Side-chain replacements in an antibody Fv modeled against CusF

The target was CusF, a copper-binding protein from Alphaproteobacteria, possibly represented here by a single domain. The site was a face of β-strands and an adjoining loop. All structures and outcomes were computed rather than measured, so every effect on binding is a prediction.

Target sequence: MKKILPAILLAIATAGASQPAFAHGATQPKHGGIVSMSGETLFELVNAPTGIQLFVVDDDEPVVATAMTAKLSLDAGGKTQNIMLKPAAGNRFDGPVLKLKPGAKLGVLVIDKTSQAHLGTTFIIK

Starting Fv: VH: QVQLVQSGAEVKKPGASVKVSCKASGYTSTNALSNWVRQAPGQGLEWMGLIADGVPITNYAQKLQGRVTMTTDTSTSTAYMELRSLRSDDTAVYYCARKDSGGWDLYWGQGTLVTVSS VL: DIQMTQSPSSLSASVGDRVTITCKASQNEDISVGWYQQKPGKAPKRLIYSTSKLDSGVPSRFSGSGSGTEFTLTISNLQPEDFATYYCQQNYDFTWTFGQGTKLEIK

Structure prediction before any mutation:
């Protein structure tokens, strides 16, 4: 079933507080990685010394990684490498150690095993 | 409502290649997953592979690995399937099936008959 | 690779009957199954997704069930428009696998 975004207007007290300068859609990484938004899905990629970590939040709700399957593609030097990620705790997916150079393109595809709903994005390494 | 229109029927000789297109129109998203399925005359459905729109992720059926290439053109909402080194047993109707991200609906193209004969 | 074995290969039934089509997966991989109807000259139409959920516009006389390696499609109160070929389909690791089909014919 498609998630319905709640139109909950958070009536936050307007007294005396300046709102942050950020426009809606601006997001900060929670795990020290790089962020990519696709629709209402937030992807965070962490290139940790122990390997790639991918965190997925769909519609402001962390996914259940063990209910999903995830695949990366790395386009480097004209050659595409496909890498299956392993589900880990919470909304984390783990991959191997990768040497990511500036300008590298990483595609991400995540599919719910049961519903077959899919989520995806592309990262450009800076 | 999404509509998928595939390219027209083709007649090919053994050894040739064919490229079938599948154009989506209507209310579409940018994050589509396209599956390709074929059906030989009198036979069942055979999955060929999938491709994600705008992302270089594909997965091909093992028996077709090395002969098939799937691509997308995000700007026109069109998916392509190319099958090379055609043989007579590649004669089939070729279908595209598209699911947009964030939706449950699965849309099918009308099918493209590819006939491979000497 | 997961193979899907569908039974029976063909089935004759009358309007008003209740019929059941079975699909067995070669492996227990925590999968879900879709069910498709196809009429001659037409693209397949999905009836059931996620093993038991009706697709939009599908009559409630269609139902799906199953878990593990065994899955069923049941059609209650069979109607003239239900005579078609039926396929089960499962997803595993970015791969679709179809059963071989069951032709449902009018008796």

Binder residues carry the prefix H: (heavy chain) or L: (light chain), and target residues carry none. Numbering is sequential along each chain. Each variant was built from, and compared with, the best design so far, called the parent.

The first variant combined H:p.Leu50Gln and H:p.Ile57Ala in CDR-H2 with H:p.Ser101Phe in CDR-H3. H:Leu50 had grazed Leu109, H:Ile57 had rested on Lys71, Ser73 and Gly107 through Leu109, and H:Ser101 had hydrogen-bonded to the His118 backbone. The variant scored below the parent. No reliable pose emerged, although alanine would be expected to leave much of the isoleucine's patch uncovered.

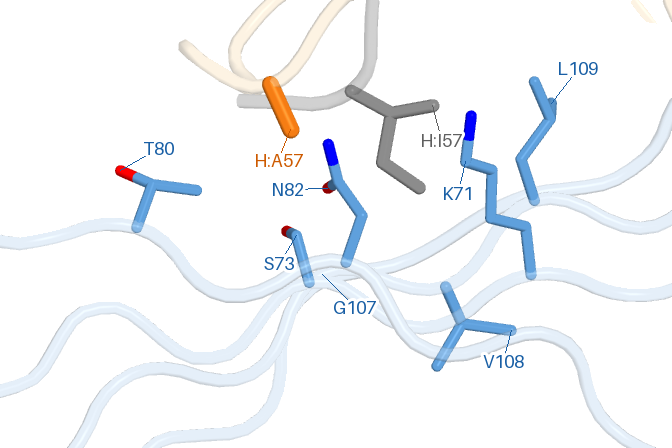
H:p.Ile57Ala, laid onto the parent's pose, near Lys71, Ser73 and Leu109, with the old side chain gray, the new one orange and target residues blue. These views use one predicted model apiece and draw its polar contacts as dashes; some don't hold up in repeat predictions, and the text doesn't count them.

H:p.Leu50Arg was paired with H:p.Thr58Asn, replacing the leucine beside Leu109 and a threonine with a backbone hydrogen bond to Lys71. Predicted affinity fell sharply. The binding mode was uncertain, but a charge beside hydrophobic Leu109 may have been costly.

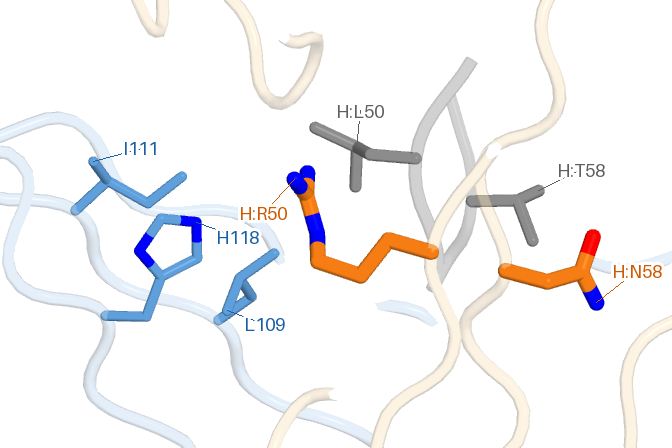
H:p.Leu50Arg and H:p.Thr58Asn with Leu109, Ile111 and His118.

Next came H:p.Pro56Asn, H:p.Gly103Thr and L:p.Phe94Thr. The proline had made a backbone hydrogen bond to Ser73, the glycine had no lasting contact, and the CDR-L3 phenylalanine had covered Thr69, Ala70, Lys71, Met84, Leu109 and Ile111. The set was predicted to be harmful. H:Asn56 kept the bond and H:Thr103 brushed Lys2, but L:Thr94 offered only a hydrogen bond to Lys71, probably a poor exchange for broad nonpolar packing.

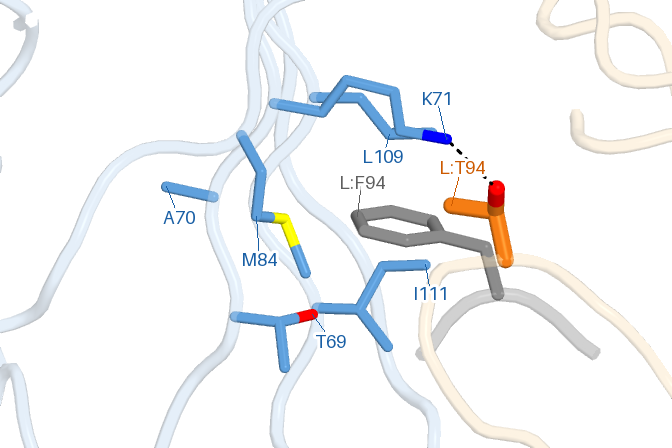
L:p.Phe94Thr with Thr69, Ala70, Lys71, Met84, Leu109 and Ile111.

H:p.Leu50Ile, H:p.Ala52Gly and H:p.Asp100Glu altered two residues touching Leu109 and an aspartate at the fringe of His118. This variant scored far below the parent. It could not be placed with confidence, so contacts offered no explanation.

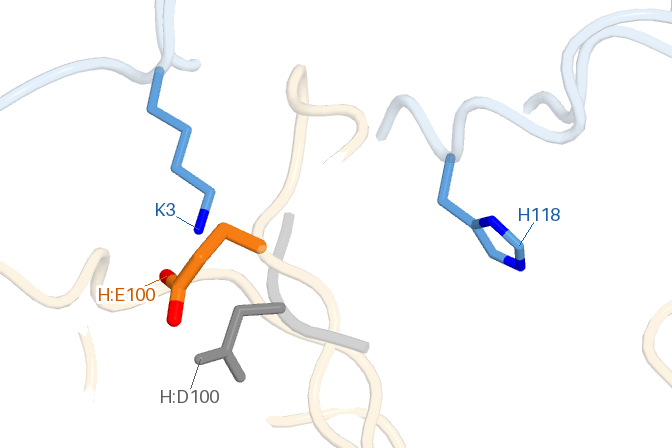
H:p.Asp100Glu with Lys3 and His118.

H:p.Gly102Arg alone replaced a CDR-H3 glycine that had scarcely reached His118. Predicted affinity rose greatly, and the variant became the parent. The arginine formed a salt bridge with Asp58, probably exploiting a charge that glycine could not reach. H:Ser101 also gained a backbone-to-backbone hydrogen bond with His118, and L:Asp30 a salt bridge with Lys113.

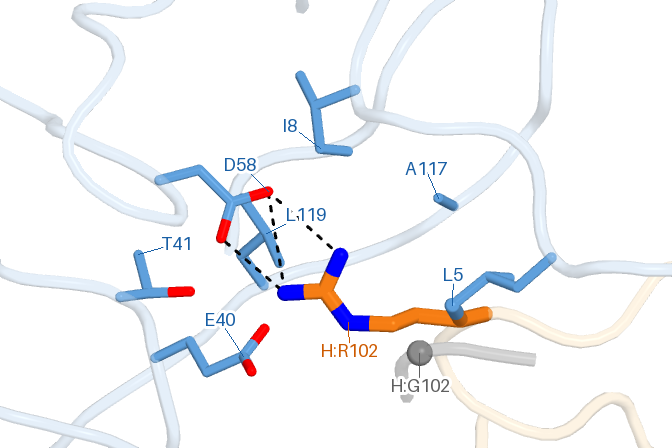
H:p.Gly102Arg with Glu40, Thr41, Asp58, Ala117 and Leu119.

H:p.Val55Ile, H:p.Pro56Phe and H:p.Ser101Ala followed. The valine had lain on Gly120 and Thr121, the proline had bonded to Ser73 and touched Lys105, Gly107 and Thr122, and the serine had held His118. Together they were predicted to boost binding and were carried forward. H:Ile55 kept the valine's partners, and H:Ala101 kept its packing and backbone bond with His118, suggesting that the hydroxyl was dispensable. H:Phe56 spread over Ser73, Leu74, Asp75, Thr80 and Lys105, with a backbone bond to Thr122. That wider coverage was a plausible, though unisolated, source of the gain.

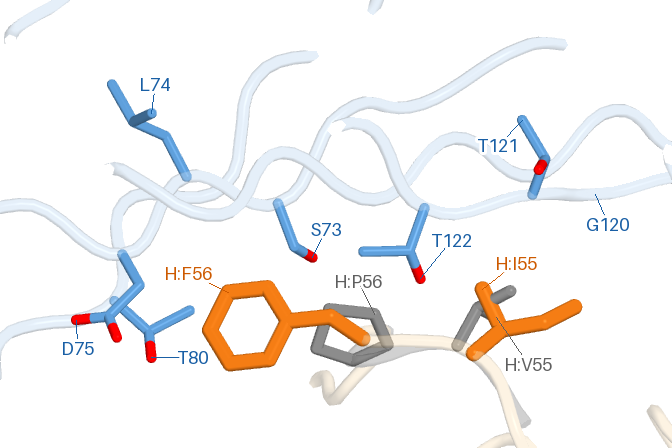
H:p.Pro56Phe and H:p.Val55Ile with Ser73, Leu74, Asp75, Thr80 and Gly120 through Thr122.

H:p.Gly103Ser changed a residue in faint contact with Gln116. It was predicted to be harmless, scoring about level with the parent, and was not kept. The serine found no steady partner, consistent with a peripheral position.

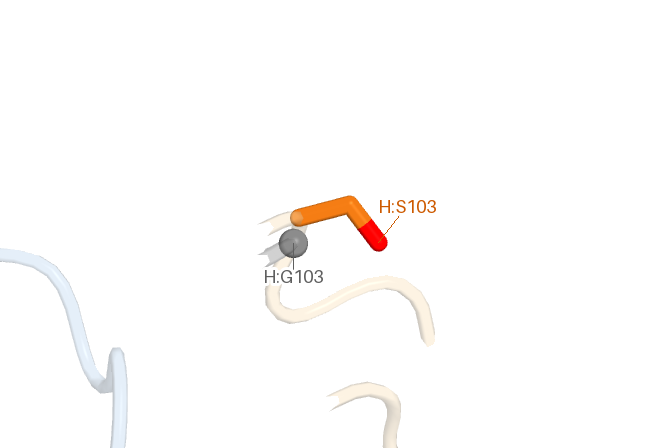
H:p.Gly103Ser, with no target residue close enough to be drawn.

Another variant carried H:p.Phe56Leu, H:p.Ala101Phe and L:p.Phe94Gly, replacing the ring spanning Ser73 to Asp75, the alanine against His118 and the ring over Met84, Leu109 and Ile111. It was predicted to diminish binding severely. H:Leu56 retained only Lys105, and L:Gly94 just brushed Ile111. H:Phe101 touched His118 through Gly120 but lost the backbone bond, while H:Asn31 lost its bonds to Ser38 and His118. Two stripped patches and crowding near His118 could all have contributed.

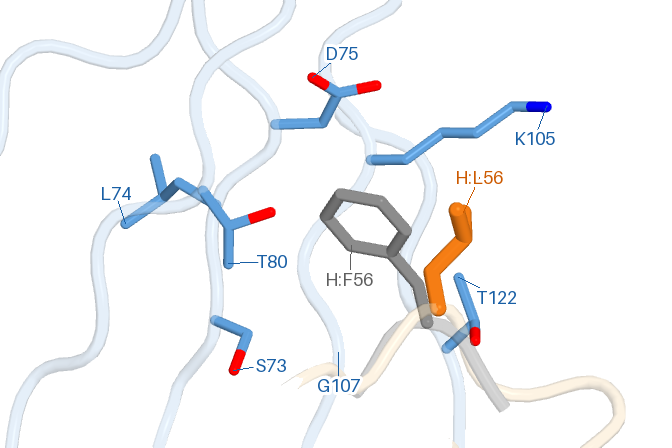
H:p.Phe56Leu with Ser73, Leu74, Asp75, Thr80, Lys105, Gly107 and Thr122.

H:p.Ile57Asp, H:p.Arg102Asn and L:p.Asn91Trp were tested together. The isoleucine had covered Gly107 through Leu109, the arginine had bonded to Thr41 and Asp58, and the asparagine had lightly touched Gln116. Predicted affinity fell steeply. H:Asp57 gained a salt bridge with Lys71 and a hydrogen bond to Ser73, and L:Trp91 reached Ile111, but H:Asn102 merely grazed Ala117. The new contacts apparently could not offset losing the Asp58 bridge and placing a carboxylate against Leu109.

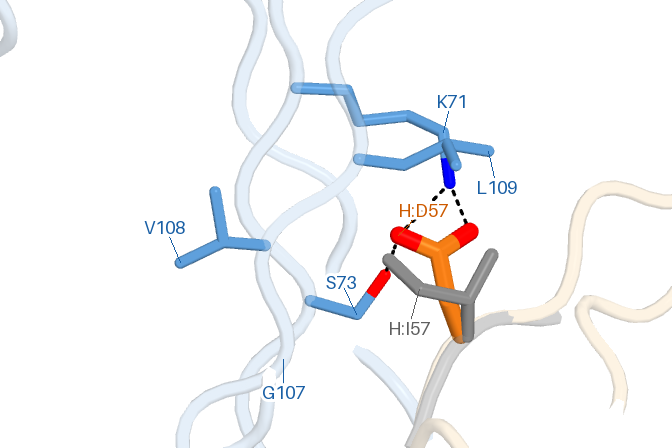
H:p.Ile57Asp with Lys71, Ser73, Gly107, Val108 and Leu109.

H:p.Thr58Gly and H:p.Lys99Arg replaced a threonine with backbone bonds to Lys71 and Asn82 and a lysine bonded to His118 and the Gln116 backbone. The pair was predicted to be very harmful. H:Gly58 held only Asn82, H:Arg99 only Gln116, and H:Ile57 lost Gly107 and Val108. Glycine may have loosened CDR-H2, or the bulkier arginine may have fitted poorly beside His118.

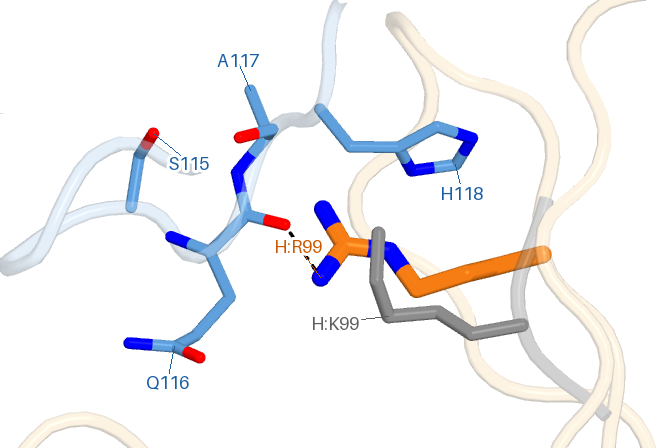
H:p.Lys99Arg with Ser115, Gln116, Ala117 and His118.

H:p.Ile57Phe was combined with L:p.Ser32Val in CDR-L1. The isoleucine had sat on Gly107 through Leu109, and the serine had skimmed Lys113 and Gln116. The variant scored above the parent and replaced it. H:Phe57 bridged Lys71, Ser73 and Leu109, L:Val32 remained marginal, and CDR-L3 gained contacts with Met84 and Lys71. A ring lying across neighboring strands was the likelier contributor, although neither replacement was tested alone.

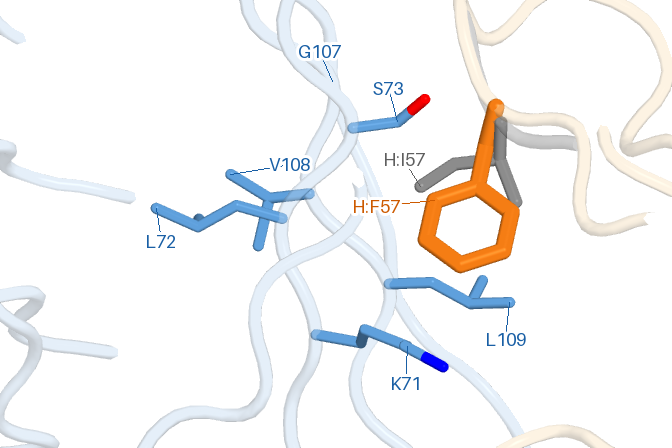
H:p.Ile57Phe with Lys71 through Ser73 and Gly107 through Leu109.

H:p.Asp100Glu was then tried alone, at a position that barely met His118. Predicted affinity was essentially unchanged, and the parent stood. Glutamate was equally peripheral, suggesting that the earlier loss involving it arose from the replacements at H:Leu50 or H:Ala52.

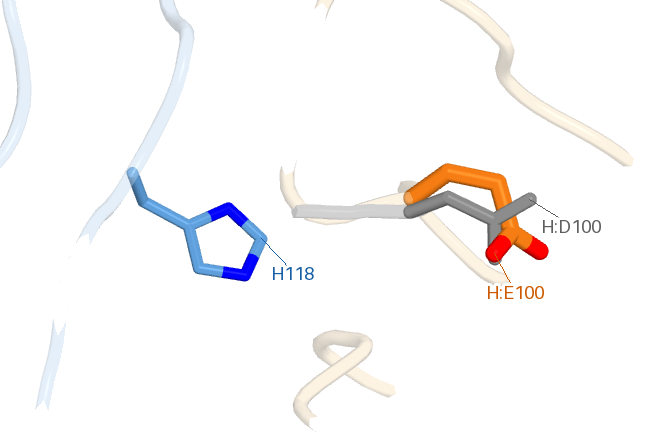
H:p.Asp100Glu beside His118.

H:p.Ile55Phe, H:p.Gly103Ser and H:p.Trp104Pro changed the isoleucine on Gly120 and Thr121, a glycine without steady contacts and a tryptophan grazing Ser115. They were predicted to be helpful, and all were retained. H:Phe55 added Leu109 to its partners, while H:Ser103 and H:Pro104 touched the target only lightly. Because the serine alone had been neutral, the benefit probably came from the added packing or from proline shaping CDR-H3.

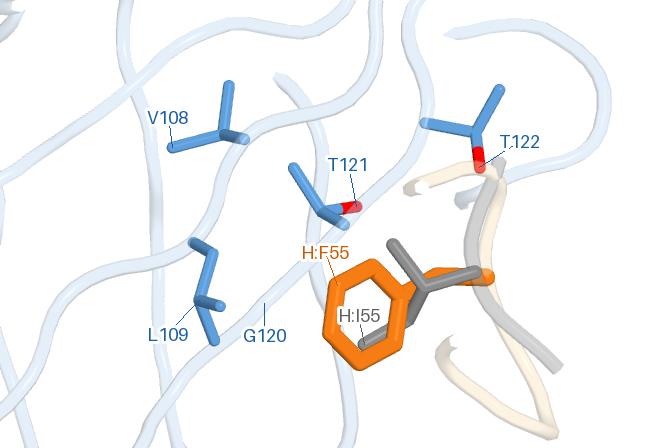
H:p.Ile55Phe with Val108, Leu109 and Gly120 through Thr122.

H:p.Phe56Asp alone replaced the ring covering Ser73 through Asp75, Lys105, Gly107 and Thr122. It was predicted to diminish binding. Aspartate contacted only Thr122 and formed no salt bridge with Lys105. The position therefore seemed to reward broad coverage, and nearby Asp75 may also have repelled the new charge.

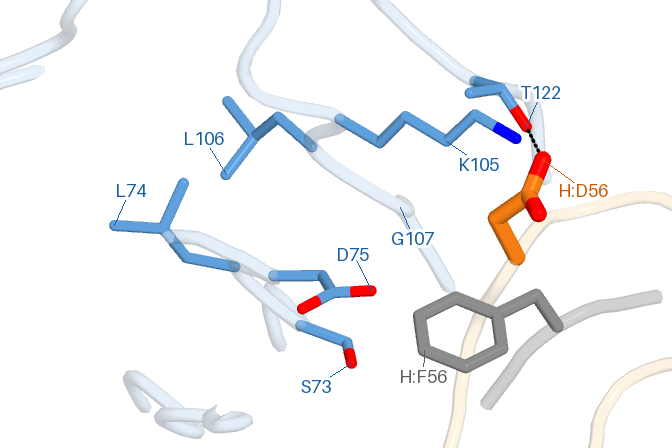
H:p.Phe56Asp with Ser73 through Asp75, Lys105 through Gly107 and Thr122.

H:p.Phe55Ile, H:p.Phe56Pro and L:p.Tyr92Phe exchanged the ring on Leu109, Gly120 and Thr121, its neighbor spanning Ser73 to Thr122, and a tyrosine on Thr69 and Met84. This combination scored below the parent. L:Phe92 kept both partners, whereas H:Ile55 lost Leu109 and H:Pro56 held only Gly107 and Thr122. Reduced CDR-H2 packing was the likely cause.

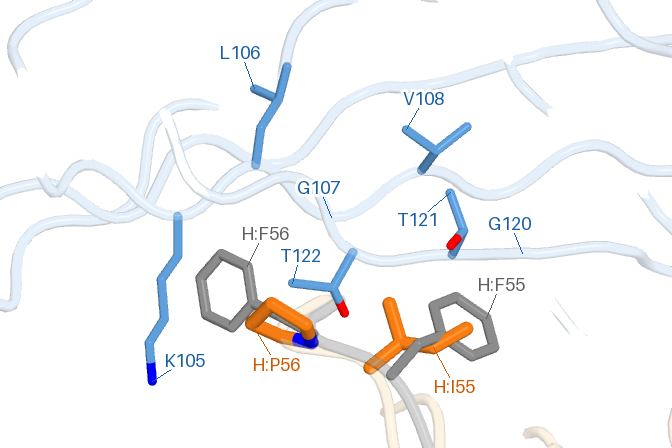
H:p.Phe56Pro and H:p.Phe55Ile with Lys105 through Val108 and Gly120 through Thr122.

H:p.Leu50Val, H:p.Phe56Tyr and L:p.Phe94Met replaced the leucine bordering Leu109 and the rings on the Ser73 and Ile111 patches. The set was predicted to be harmless but no better, and was not adopted. H:Val50 made no lasting contact, H:Tyr56 kept the ring's contacts and added a hydrogen bond to Thr80, and L:Met94 kept every partner except Met84. Similar bulk apparently preserved both patches.

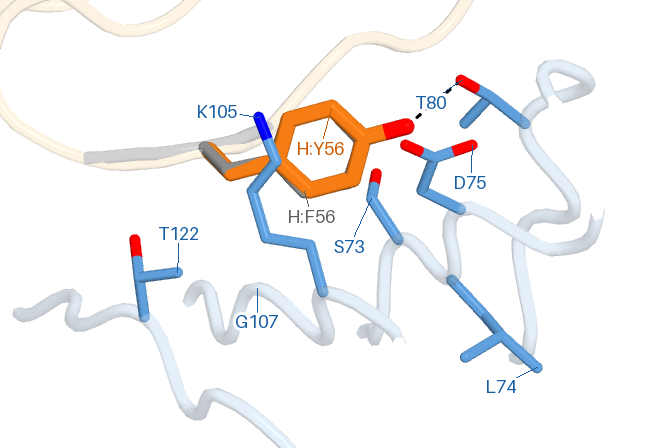
H:p.Phe56Tyr with Ser73 through Asp75, Thr80, Lys105, Gly107 and Thr122.

The best design carried H:p.Val55Phe, H:p.Pro56Phe, H:p.Ile57Phe, H:p.Ser101Ala, H:p.Gly102Arg, H:p.Gly103Ser, H:p.Trp104Pro and L:p.Ser32Val. It scored far above the starting Fv, and its interface was modeled with confidence.

Final Fv: VH: QVQLVQSGAEVKKPGASVKVSCKASGYTSTNALSNWVRQAPGQGLEWMGLIADGFFFTNYAQKLQGRVTMTTDTSTSTAYMELRSLRSDDTAVYYCARKDARSPDLYWGQGTLVTVSS VL: DIQMTQSPSSLSASVGDRVTITCKASQNEDIVVGWYQQKPGKAPKRLIYSTSKLDSGVPSRFSGSGSGTEFTLTISNLQPEDFATYYCQQNYDFTWTFGQGTKLEIK

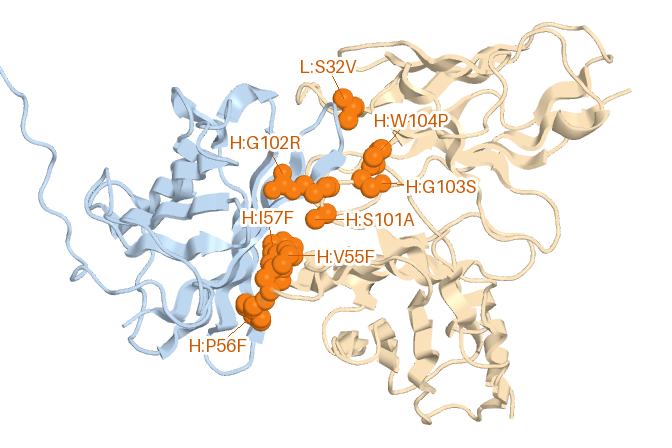
The final complex, with the target pale blue, the binder pale orange and side chains that differ from the start as orange spheres.

The predictions favored broad hydrophobic coverage of the strands, with polar anchors alongside. They preferred aromatic rings at H:55, H:56 and H:57, over Leu109, Ser73 and their neighbors, and a large nonpolar side chain at L:94, over Leu109 and Ile111. In CDR-H3 they favored arginine at H:102 to pair with Asp58, a small residue at H:101 against His118, and lysine at H:99 to bridge Gln116 and His118. H:100 and H:103 tolerated conservative changes. The support from single replacements was clearest for H:Arg102 and H:Phe56. The predictions argued against aspartate at H:56 and, less certainly because the changes came in groups, against small or charged residues at H:57, small ones at L:94, bulk at H:101, polar residues at H:50 and glycine at H:58.